# Side-chain substitutions in a minibinder designed against CcdB

The target was CcdB, a toxin from Pseudomonadota that poisons bacterial DNA gyrase.

Target sequence: MRCNAPRANGRPSLRRTAPSPTSSPHLLTDQFDVYANVGQNKNIPYVVVVQSKIFDAAPRRVVIPLVRKSTQSPTPSRVTPELTVAGHSVILQPLETTSVPLAVLNKPAGTLKDQGQLIIDALEELFTRSFG

Starting binder, 93 residues: SELVEDFKRKLEAVMKINGITSPEDKEEFIRIFAEVVKEYDPNDLVGFYNELWEKMSKRFGEKVMSHLYLLFNRFSEEQLKRILSELKREYSQ

Folding the sequences together gives this model.
């Protein structure tokens, strides 16, 4: 019975205290959506959302930092690929993954969906490589 | 199953990424993970996630949980339900 499951799958089964995803589509994030990072670290201009629709009702989003490519930035690799956001070269940093409240994601900066395979490959590499 | 073995390998990777490498720390990580798996219905993924977030973050910090979330994101909803169902049976042995 789907009314017993606290899920955010686009069906009306949400609990009263959770945000309703059907009331405002722009309050939801899609996988690989990019947001400007408004923090004080100028070397991290963007973050990319890596969140399954299973957890759309969650108050937080898991994000991966996108650091500015420069002579001081890490060399790109399979785990840390170079990507393009709004014409800018950035490097994905999966080891620095964090979560942020949804409200912090308030400056959309595009999507990396067309480059999503590079992100998927990076995550697979991260989880299949031995670090010991 | 092949699916569950893939999940377990990735779970090991999450521990390694976060410096959870001593036998004592690994046992504590698995104890917490198994406790939440046994407590929640596999079809209640949001409840499972919220409880795991609370307990795992308290012991190991939020960075661990962010990487666990990336692990979960490598699987579909149906795959996660099957993984948790099988693990629940295994941990209830």
């Amino acid at each position: 019975m789907r009314c017993n499951a606290p899920r955010a799958n686009g069906r009306p089964s949400l609990r009263r205290t959770a945000p309703s995803p059907t009331s405002s589509p722009h309050l939801l994030t899609d996988q690989f959506d990019v947001y400007a990072n408004v923090g004080q670290n100028k070397n991290i201009p963007y973050v990319v959302v890596v969140q399954s629709k299973i957890f759309d009702a969650a108050p937080r989003r898991v994000v991966i930092p996108l650091v500015r490519k420069s002579t001081q930035s890490p060399t790109p690799s399979r785990v840390t690929p170079e990507l393009t956001v709004a014409g800018h070269s950035v490097i994905l940093q999966p080891l620095e993954t964090t979560s942020v409240p949804l409200a912090v994601l308030n400056k959309p900066a595009g999507t990396l969906k067309d480059q999503g395979q590079l992100i998927i490959d990076a995550l697979e590499e991260l989880f299949t490589r031995s670090f010991g | 199953s092949e699916l569950v073995e893939d999940f377990k390998r990735k779970l090991e990777a999450v521990m390694k990424i976060n410096g959870i490498t001593s036998p004592e720390d690994k046992e504590e990580f698995i104890r917490i993970f198994a406790e939440v798996v046994k407590e929640y219905d596999p079809n209640d993924l949001v409840g499972f996630y919220n409880e795991l977030w609370e307990k795992m973050s308290k012991r190991f910090g939020e960075k661990v949980m962010s990487h666990l979330y990336l692990l979960f994101n490598r699987f579909s909803e149906e795959q996660l339900k099957r993984i948790l169902s099988e693990l629940k049976r295994e941990y209830s042995q």

The site on the target combined a helical face around Leu123, Glu124, Leu126 and Phe127 with loops and strands bearing Val50 to Phe55, Val62 and Pro94 to Ser99. The binder met it chiefly through its first, third and fourth helices. All structures, and all gains, losses and neutral effects described here, were computed rather than measured. Each variant was built on and compared with the best design so far, called the template, and every substitution was in the binder.

## 1. Glu77Gly

Glu77, in the fifth helix, packed against target Ile54. As long as Glu77Gly was included, the binder was predicted to underperform the template. Glycine hardly reached Ile54, and binder Tyr69 lost its hydrogen bond to the backbone of target Ser52. Reduced packing and glycine's poor fit in helices may both have contributed.

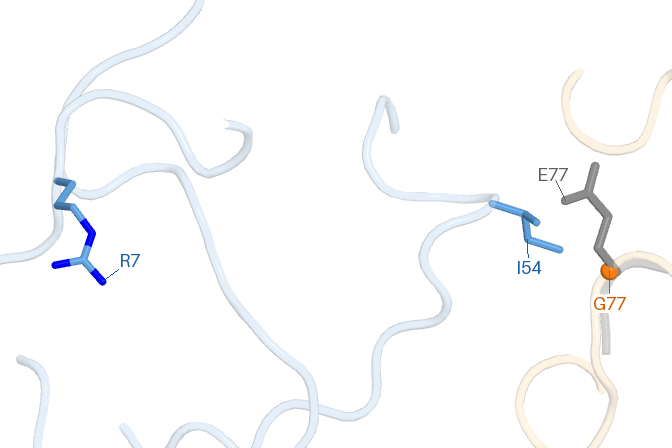
Glu77Gly near target Arg7 and Ile54, with the old side chain in gray, the new in orange and target residues in blue. In every panel, a dashed line is a polar contact in that particular model; only those that persist from model to model count as bonds in the text.

## 2. Tyr69Gln/Leu70Phe

In the fourth helix, Tyr69 lay against target Gln51, Phe55 and Val62 and hydrogen-bonded to the Ser52 backbone, while Leu70 contacted target Val50, Thr97, Leu123 and Phe127. The variant was judged likely to bind far less avidly than the template. Gln69 gave up Gln51 and Ser52, whereas Phe70 additionally reached target Val62, Ile64 and Pro94. Either the lost tyrosine or crowding by the new ring could have been responsible.

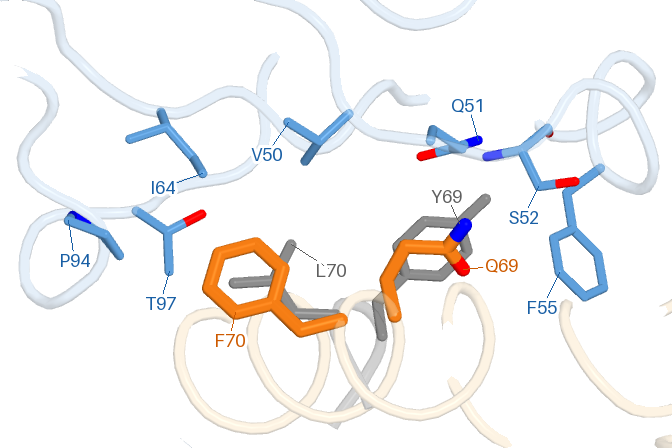
Tyr69Gln/Leu70Phe among target Val50, Gln51, Ser52, Phe55, Ile64, Pro94 and Thr97.

## 3. Asn43Asp/Asp44Leu

Neither of these loop residues made steady contact with the target. The predicted outcome was a large loss of affinity. The replacements also stayed clear of the target, so the contacts offered no explanation, although a disturbance of the loop leading into the third helix was conceivable.

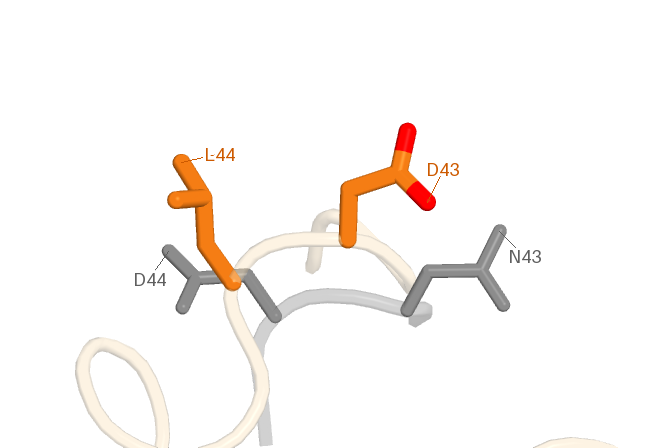
Asn43Asp/Asp44Leu, with the old binder laid onto the new pose and no target residue near enough to draw.

## 4. Val46Ala/Leu71Gly

Val46 grazed target Ile54 and Phe55, and Leu71 grazed target Phe127. Set against the template, the variant was computed to be a weaker binder. Ala46 lost touch with the target, and packing shifted elsewhere, with binder Val14 leaving target Phe127 and binder Ile17 leaving target Leu95. The smaller residues may have supported the helices less well.

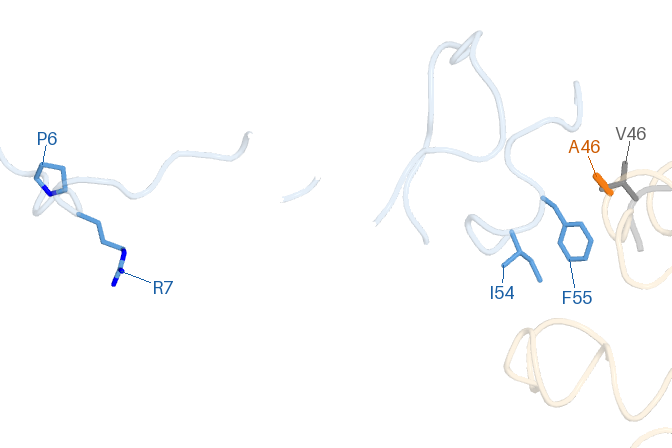
Val46Ala beside target Pro6, Arg7, Ile54 and Phe55.

## 5. Arg9Gln/Leu70Met

Arg9 had no steady partner, while Leu70 sat among target Val50, Thr97, Leu123 and Phe127. This variant was modelled as a weaker binder than the template. Gln9 only brushed Phe127, Met70 exchanged Val50 for target Ile64, and binder Tyr69 moved its hydrogen bond from target Ser52 to Gln51. Flexible methionine perhaps fitted less snugly than branched leucine, though its effect was not isolated.

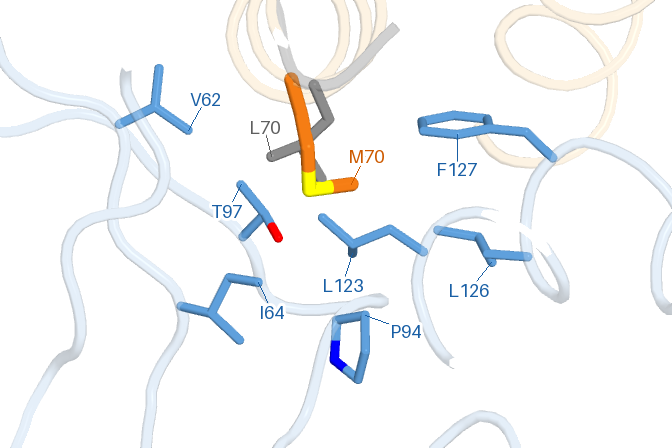
Leu70Met surrounded by target Val62, Ile64, Pro94, Thr97, Leu123, Leu126 and Phe127.

## 6. Asp44Ala/Glu77Ser

Asp44 lay outside the interface, and Glu77 rested on target Ile54. The modelling suggested that the pair severely hindered recognition of the target. No reliable complex emerged from which to read contacts. Both positions had been altered in earlier unfavorable variants, and either could have mattered here.

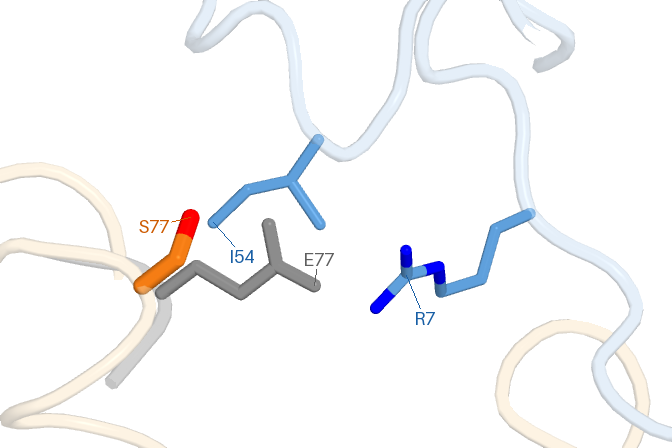
Glu77Ser laid onto the template's pose, near target Arg7 and Ile54.

## 7. Lys10Asn

Lys10, in the first helix, formed a salt bridge with target Glu124 and packed on target Phe127. With Lys10Asn present, the binder was expected to fall short of the template. Asparagine kept the Phe127 contact but, being short and neutral, could not keep the salt bridge, which was the likeliest cause. Binder Ile17 also slipped off target Leu95 and Phe127.

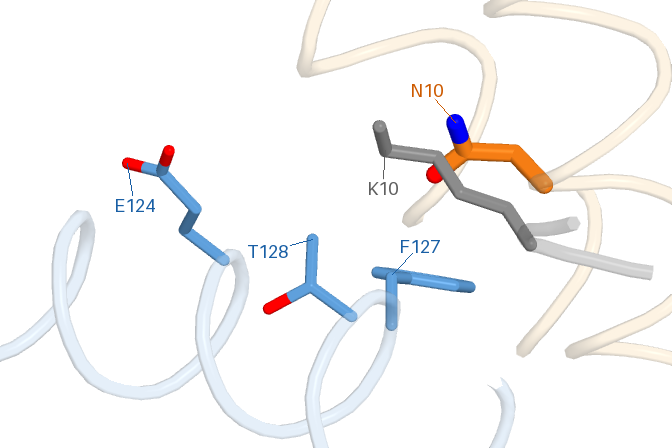
Lys10Asn with target Glu124, Phe127 and Thr128.

## 8. Asn50Leu/His67Phe

Asn50 made no steady target contact, whereas His67 packed on target Leu95 and hydrogen-bonded to the backbone of target Pro94 and Leu95. The variant was predicted to bind more avidly than the template. Leu50 reached target Ala58, and Phe67 traded the hydrogen bonds for packing against target Leu95, Thr97 and Leu126. Burying more nonpolar surface probably outweighed the lost bonds, although neither substitution could be credited alone. Both were carried forward in the new template.

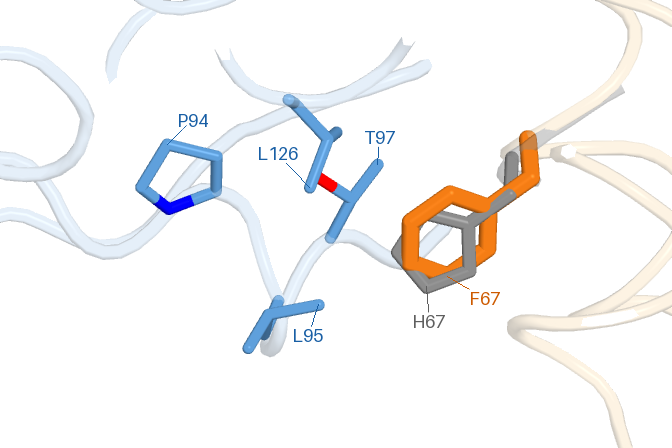
His67Phe beside target Pro94, Leu95, Thr97 and Leu126.

## 9. Leu45Glu/Tyr49Phe

In the third helix, Leu45 packed on target Phe55, and Tyr49 on target Phe55 and Ala58. The calculation pointed to a large loss of affinity. The binder could not be placed with confidence. A charge beside the nonpolar Phe55 was a plausible cause, but removal of the tyrosine hydroxyl could not be excluded.

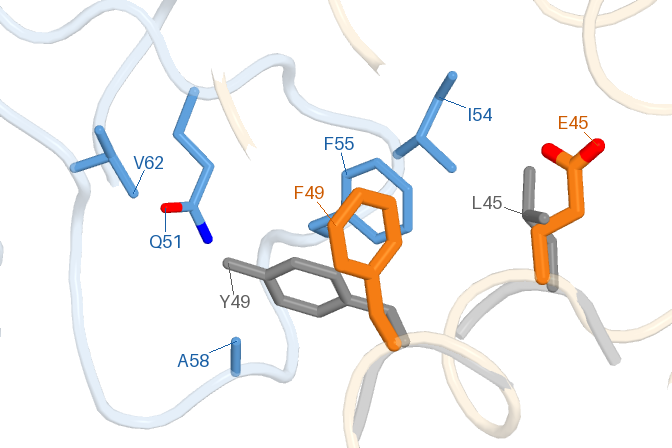
Leu45Glu/Tyr49Phe laid onto the template's pose, with target Gln51, Ile54, Phe55, Ala58 and Val62.

## 10. Lys16Gln/Leu70Ala

Lys16 had no lasting contact with the target, while Leu70 still filled the space between target Val50, Thr97, Leu123 and Phe127. Relative to the template, the variant was a far weaker binder in the model. No dependable pose was found. Alanine would be expected to leave a cavity in this largely hydrophobic pocket, making it the more likely culprit.

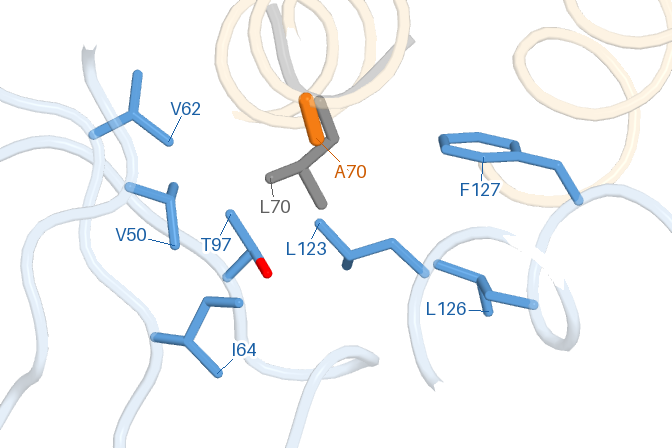
Leu70Ala laid onto the template's pose, among target Val50, Val62, Ile64, Thr97, Leu123, Leu126 and Phe127.

## 11. Glu62Lys

Binder Glu62, in the fourth helix, formed a salt bridge with target Arg60. The Glu62Lys variant was predicted to be a much weaker binder than the template. Its placement on the target was uncertain, but the charge reversal presumably turned attraction to Arg60 into repulsion.

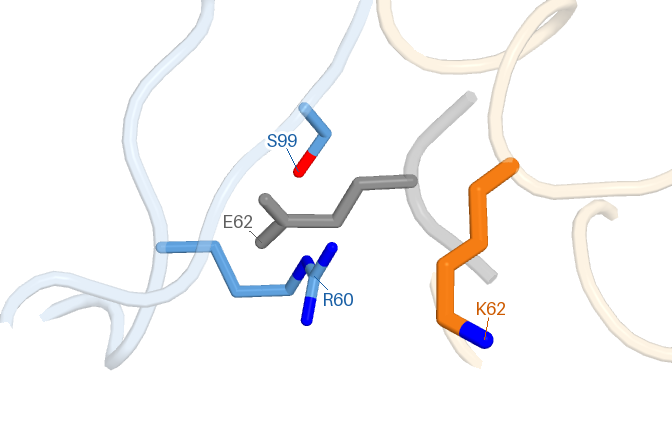
Glu62Lys near target Arg60 and Ser99.

## 12. Asn73Ser

Asn73, late in the fourth helix, hydrogen-bonded to the backbone of target Val50. The model suggested that Asn73Ser enhanced recognition of the target. Serine packed against target Gln51 and Ser52 and bonded to the Ser52 backbone, which binder Tyr69 released. Binder Val46, Leu71 and Leu80 gained contacts with target Ala57, Phe127 and Phe55, respectively, although a few others were lost. The shorter polar side chain may have let the helix settle better against the loop. Asn73Ser joined the template.

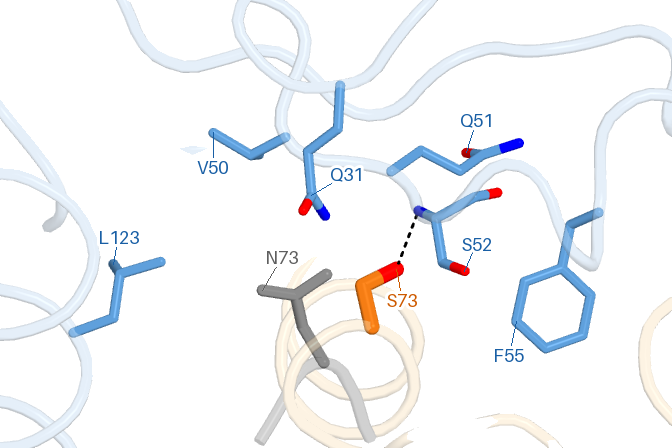
Asn73Ser with target Gln31, Val50, Gln51, Ser52, Phe55 and Leu123.

## 13. Ser66Ala/Phe75Tyr

Ser66 packed on target Thr97 and Thr98 and hydrogen-bonded to the backbone of target Ser99, while Phe75 only skirted target Ile54. With both substitutions, the binder was expected to track the template closely. Ala66 kept the packing without the bond, Tyr75 remained peripheral, and binder Lys63 gained a bond to the backbone of target Leu95. The serine hydroxyl thus appeared dispensable. Neither substitution was retained.

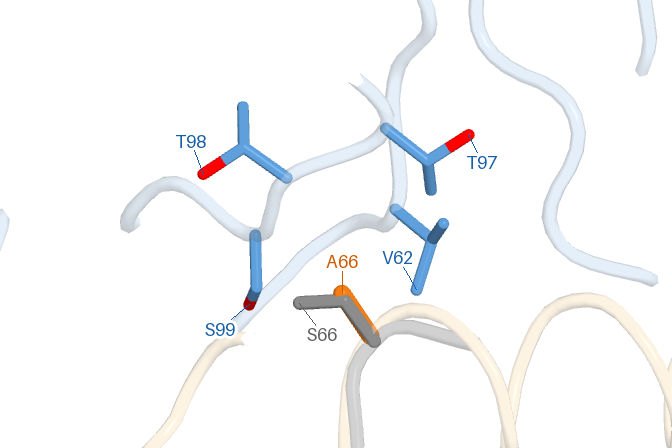
Ser66Ala against target Val62, Thr97, Thr98 and Ser99.

## 14. Gln79Lys

Gln79, in the fifth helix, had no steady target partner. The variant was judged likely to bind about as well as the template. Lysine was equally uninvolved, which probably explained why the added charge was tolerated. The template kept Gln79.

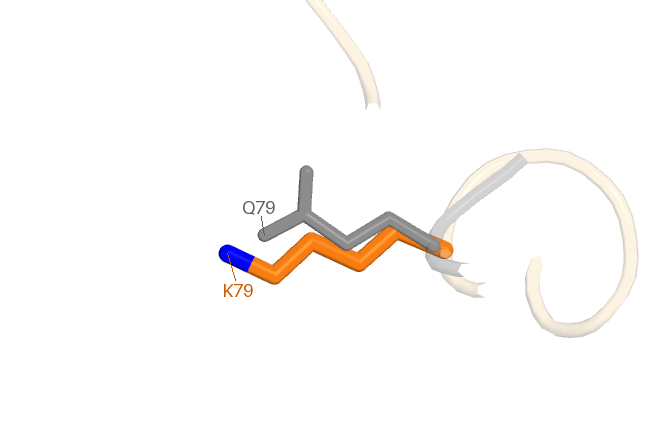
Gln79Lys, with no target residue close enough to draw.

## 15. Phe75Tyr

Phe75, a loop residue in marginal contact with target Ile54, was now substituted alone. The prediction was essentially no change in affinity. Tyrosine made the same glancing contact, and its hydroxyl apparently found no partner on the target. The substitution was not adopted.

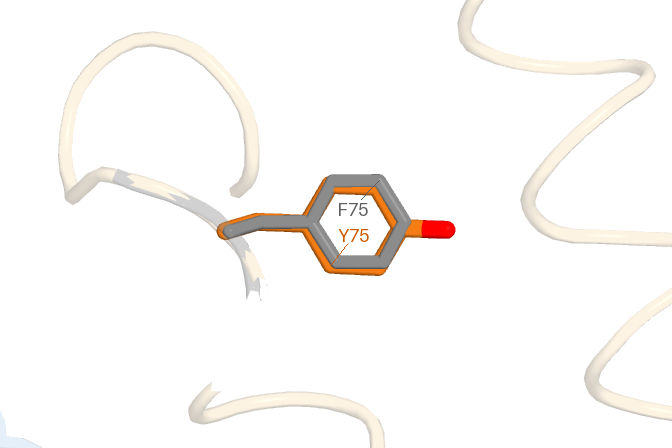
Phe75Tyr, with no target residue within drawing range.

## 16. Glu62Lys/Leu71Glu

In this template, binder Glu62 only just reached target Arg60, and Leu71 packed on target Phe127. By comparison, the variant was computed to be a far weaker binder. It yielded no trustworthy pose. Glu62Lys alone had been damaging in the previous template, so the result could not establish any further cost from placing a charge beside Phe127.

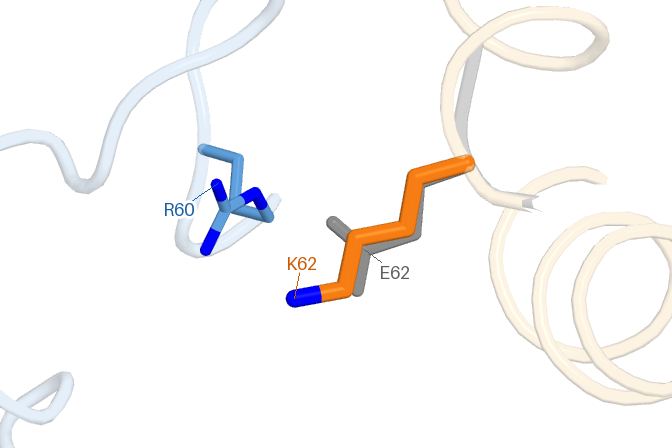
Glu62Lys laid onto the template's pose, near target Arg60.

## 17. Val14Trp

Val14, in the first helix, packed against target Phe127. The Val14Trp variant was modelled as a much weaker binder than the template. Tryptophan still touched Phe127, and binder Asp6 even moved away from the like charge of target Glu124, so the contacts did not explain the loss. The bulky ring may have strained the packing of the binder's own helices.

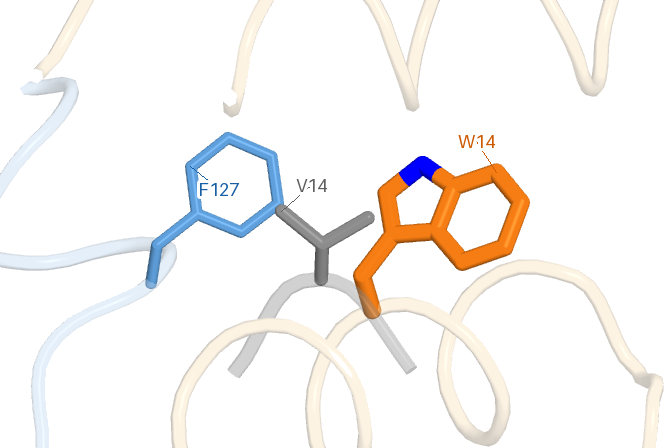
Val14Trp against target Phe127.

## 18. Ser66Ala/Phe72Leu

Ser66 contacted target Thr97, Thr98 and the Ser99 backbone, and Phe72 lay on target Phe55. The model suggested that the pair left recognition about the same. Alanine again kept the threonine contacts, Leu72 still reached Phe55, and binder Tyr49 gained a hydrogen bond to target Gln51. An aromatic ring therefore seemed unnecessary at position 72. The template was unchanged.

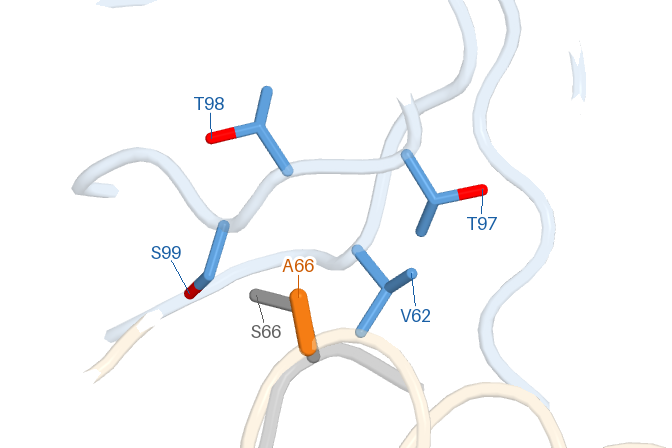
Ser66Ala with target Val62, Thr97, Thr98 and Ser99.

## 19. Leu70Trp/Phe72Val

Leu70 occupied the pocket formed by target Val50, Thr97, Leu123 and Phe127, and Phe72 touched target Phe55. As long as this pair was included, the binder was predicted to fall far below the template. No convincing complex was obtained. Tryptophan probably overfilled the pocket, although valine, short and less suited to helices, may have shared the blame.

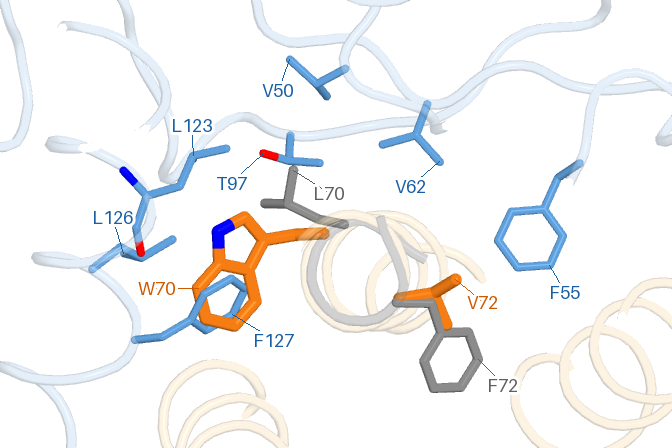
Leu70Trp/Phe72Val laid onto the template's pose, among target Val50, Phe55, Val62, Thr97, Leu123, Leu126 and Phe127.

## The final design and the preferences of the site

The best design carried Asn50Leu/His67Phe/Asn73Ser. It had a confidently modelled interface and was predicted to bind far better than the starting binder.

Final sequence: SELVEDFKRKLEAVMKINGITSPEDKEEFIRIFAEVVKEYDPNDLVGFYLELWEKMSKRFGEKVMSFLYLLFSRFSEEQLKRILSELKREYSQ

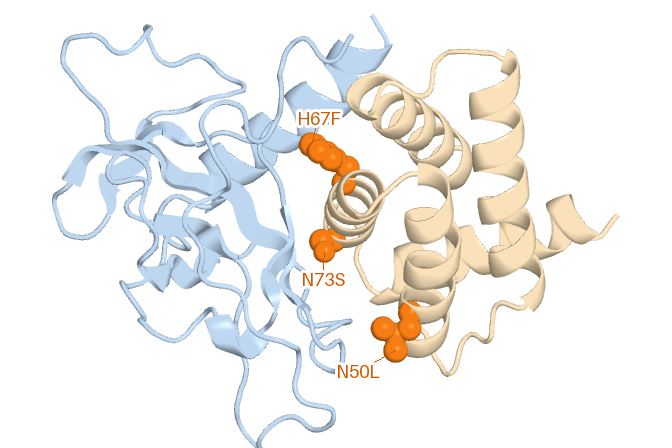
The final complex, with the target in pale blue, the binder in pale orange and the side chains that differ from the start as orange spheres.

The predictions favored a mainly hydrophobic interface centered on the binder's fourth helix. Leucine suited binder position 70, between target Val50, Thr97, Leu123 and Phe127; every variant replacing it fared worse, though each carried a second substitution. Phe67, against target Leu95, Thr97 and Leu126, was favored together with Leu50, which finally rested on target Pro59. Position 73 preferred serine to asparagine beside the target's Ser52 backbone. Binder Leu45, Tyr49, Tyr69 and Glu77 covered target Ile54 and Phe55, while compact Val14 met target Phe127.

Around this core, the predictions favored complementary charges, with binder Lys10 facing target Glu124 and binder Glu62 near target Arg60. They tolerated alanine at binder position 66, leucine at 72, tyrosine at 75 and lysine at 79. They disfavored lysine at 62, asparagine at 10, tryptophan at 14 and glycine at 77. On the less direct evidence of paired substitutions, they also argued against resizing Leu70, putting charges on the hydrophobic face or altering the loop around binder Asp44.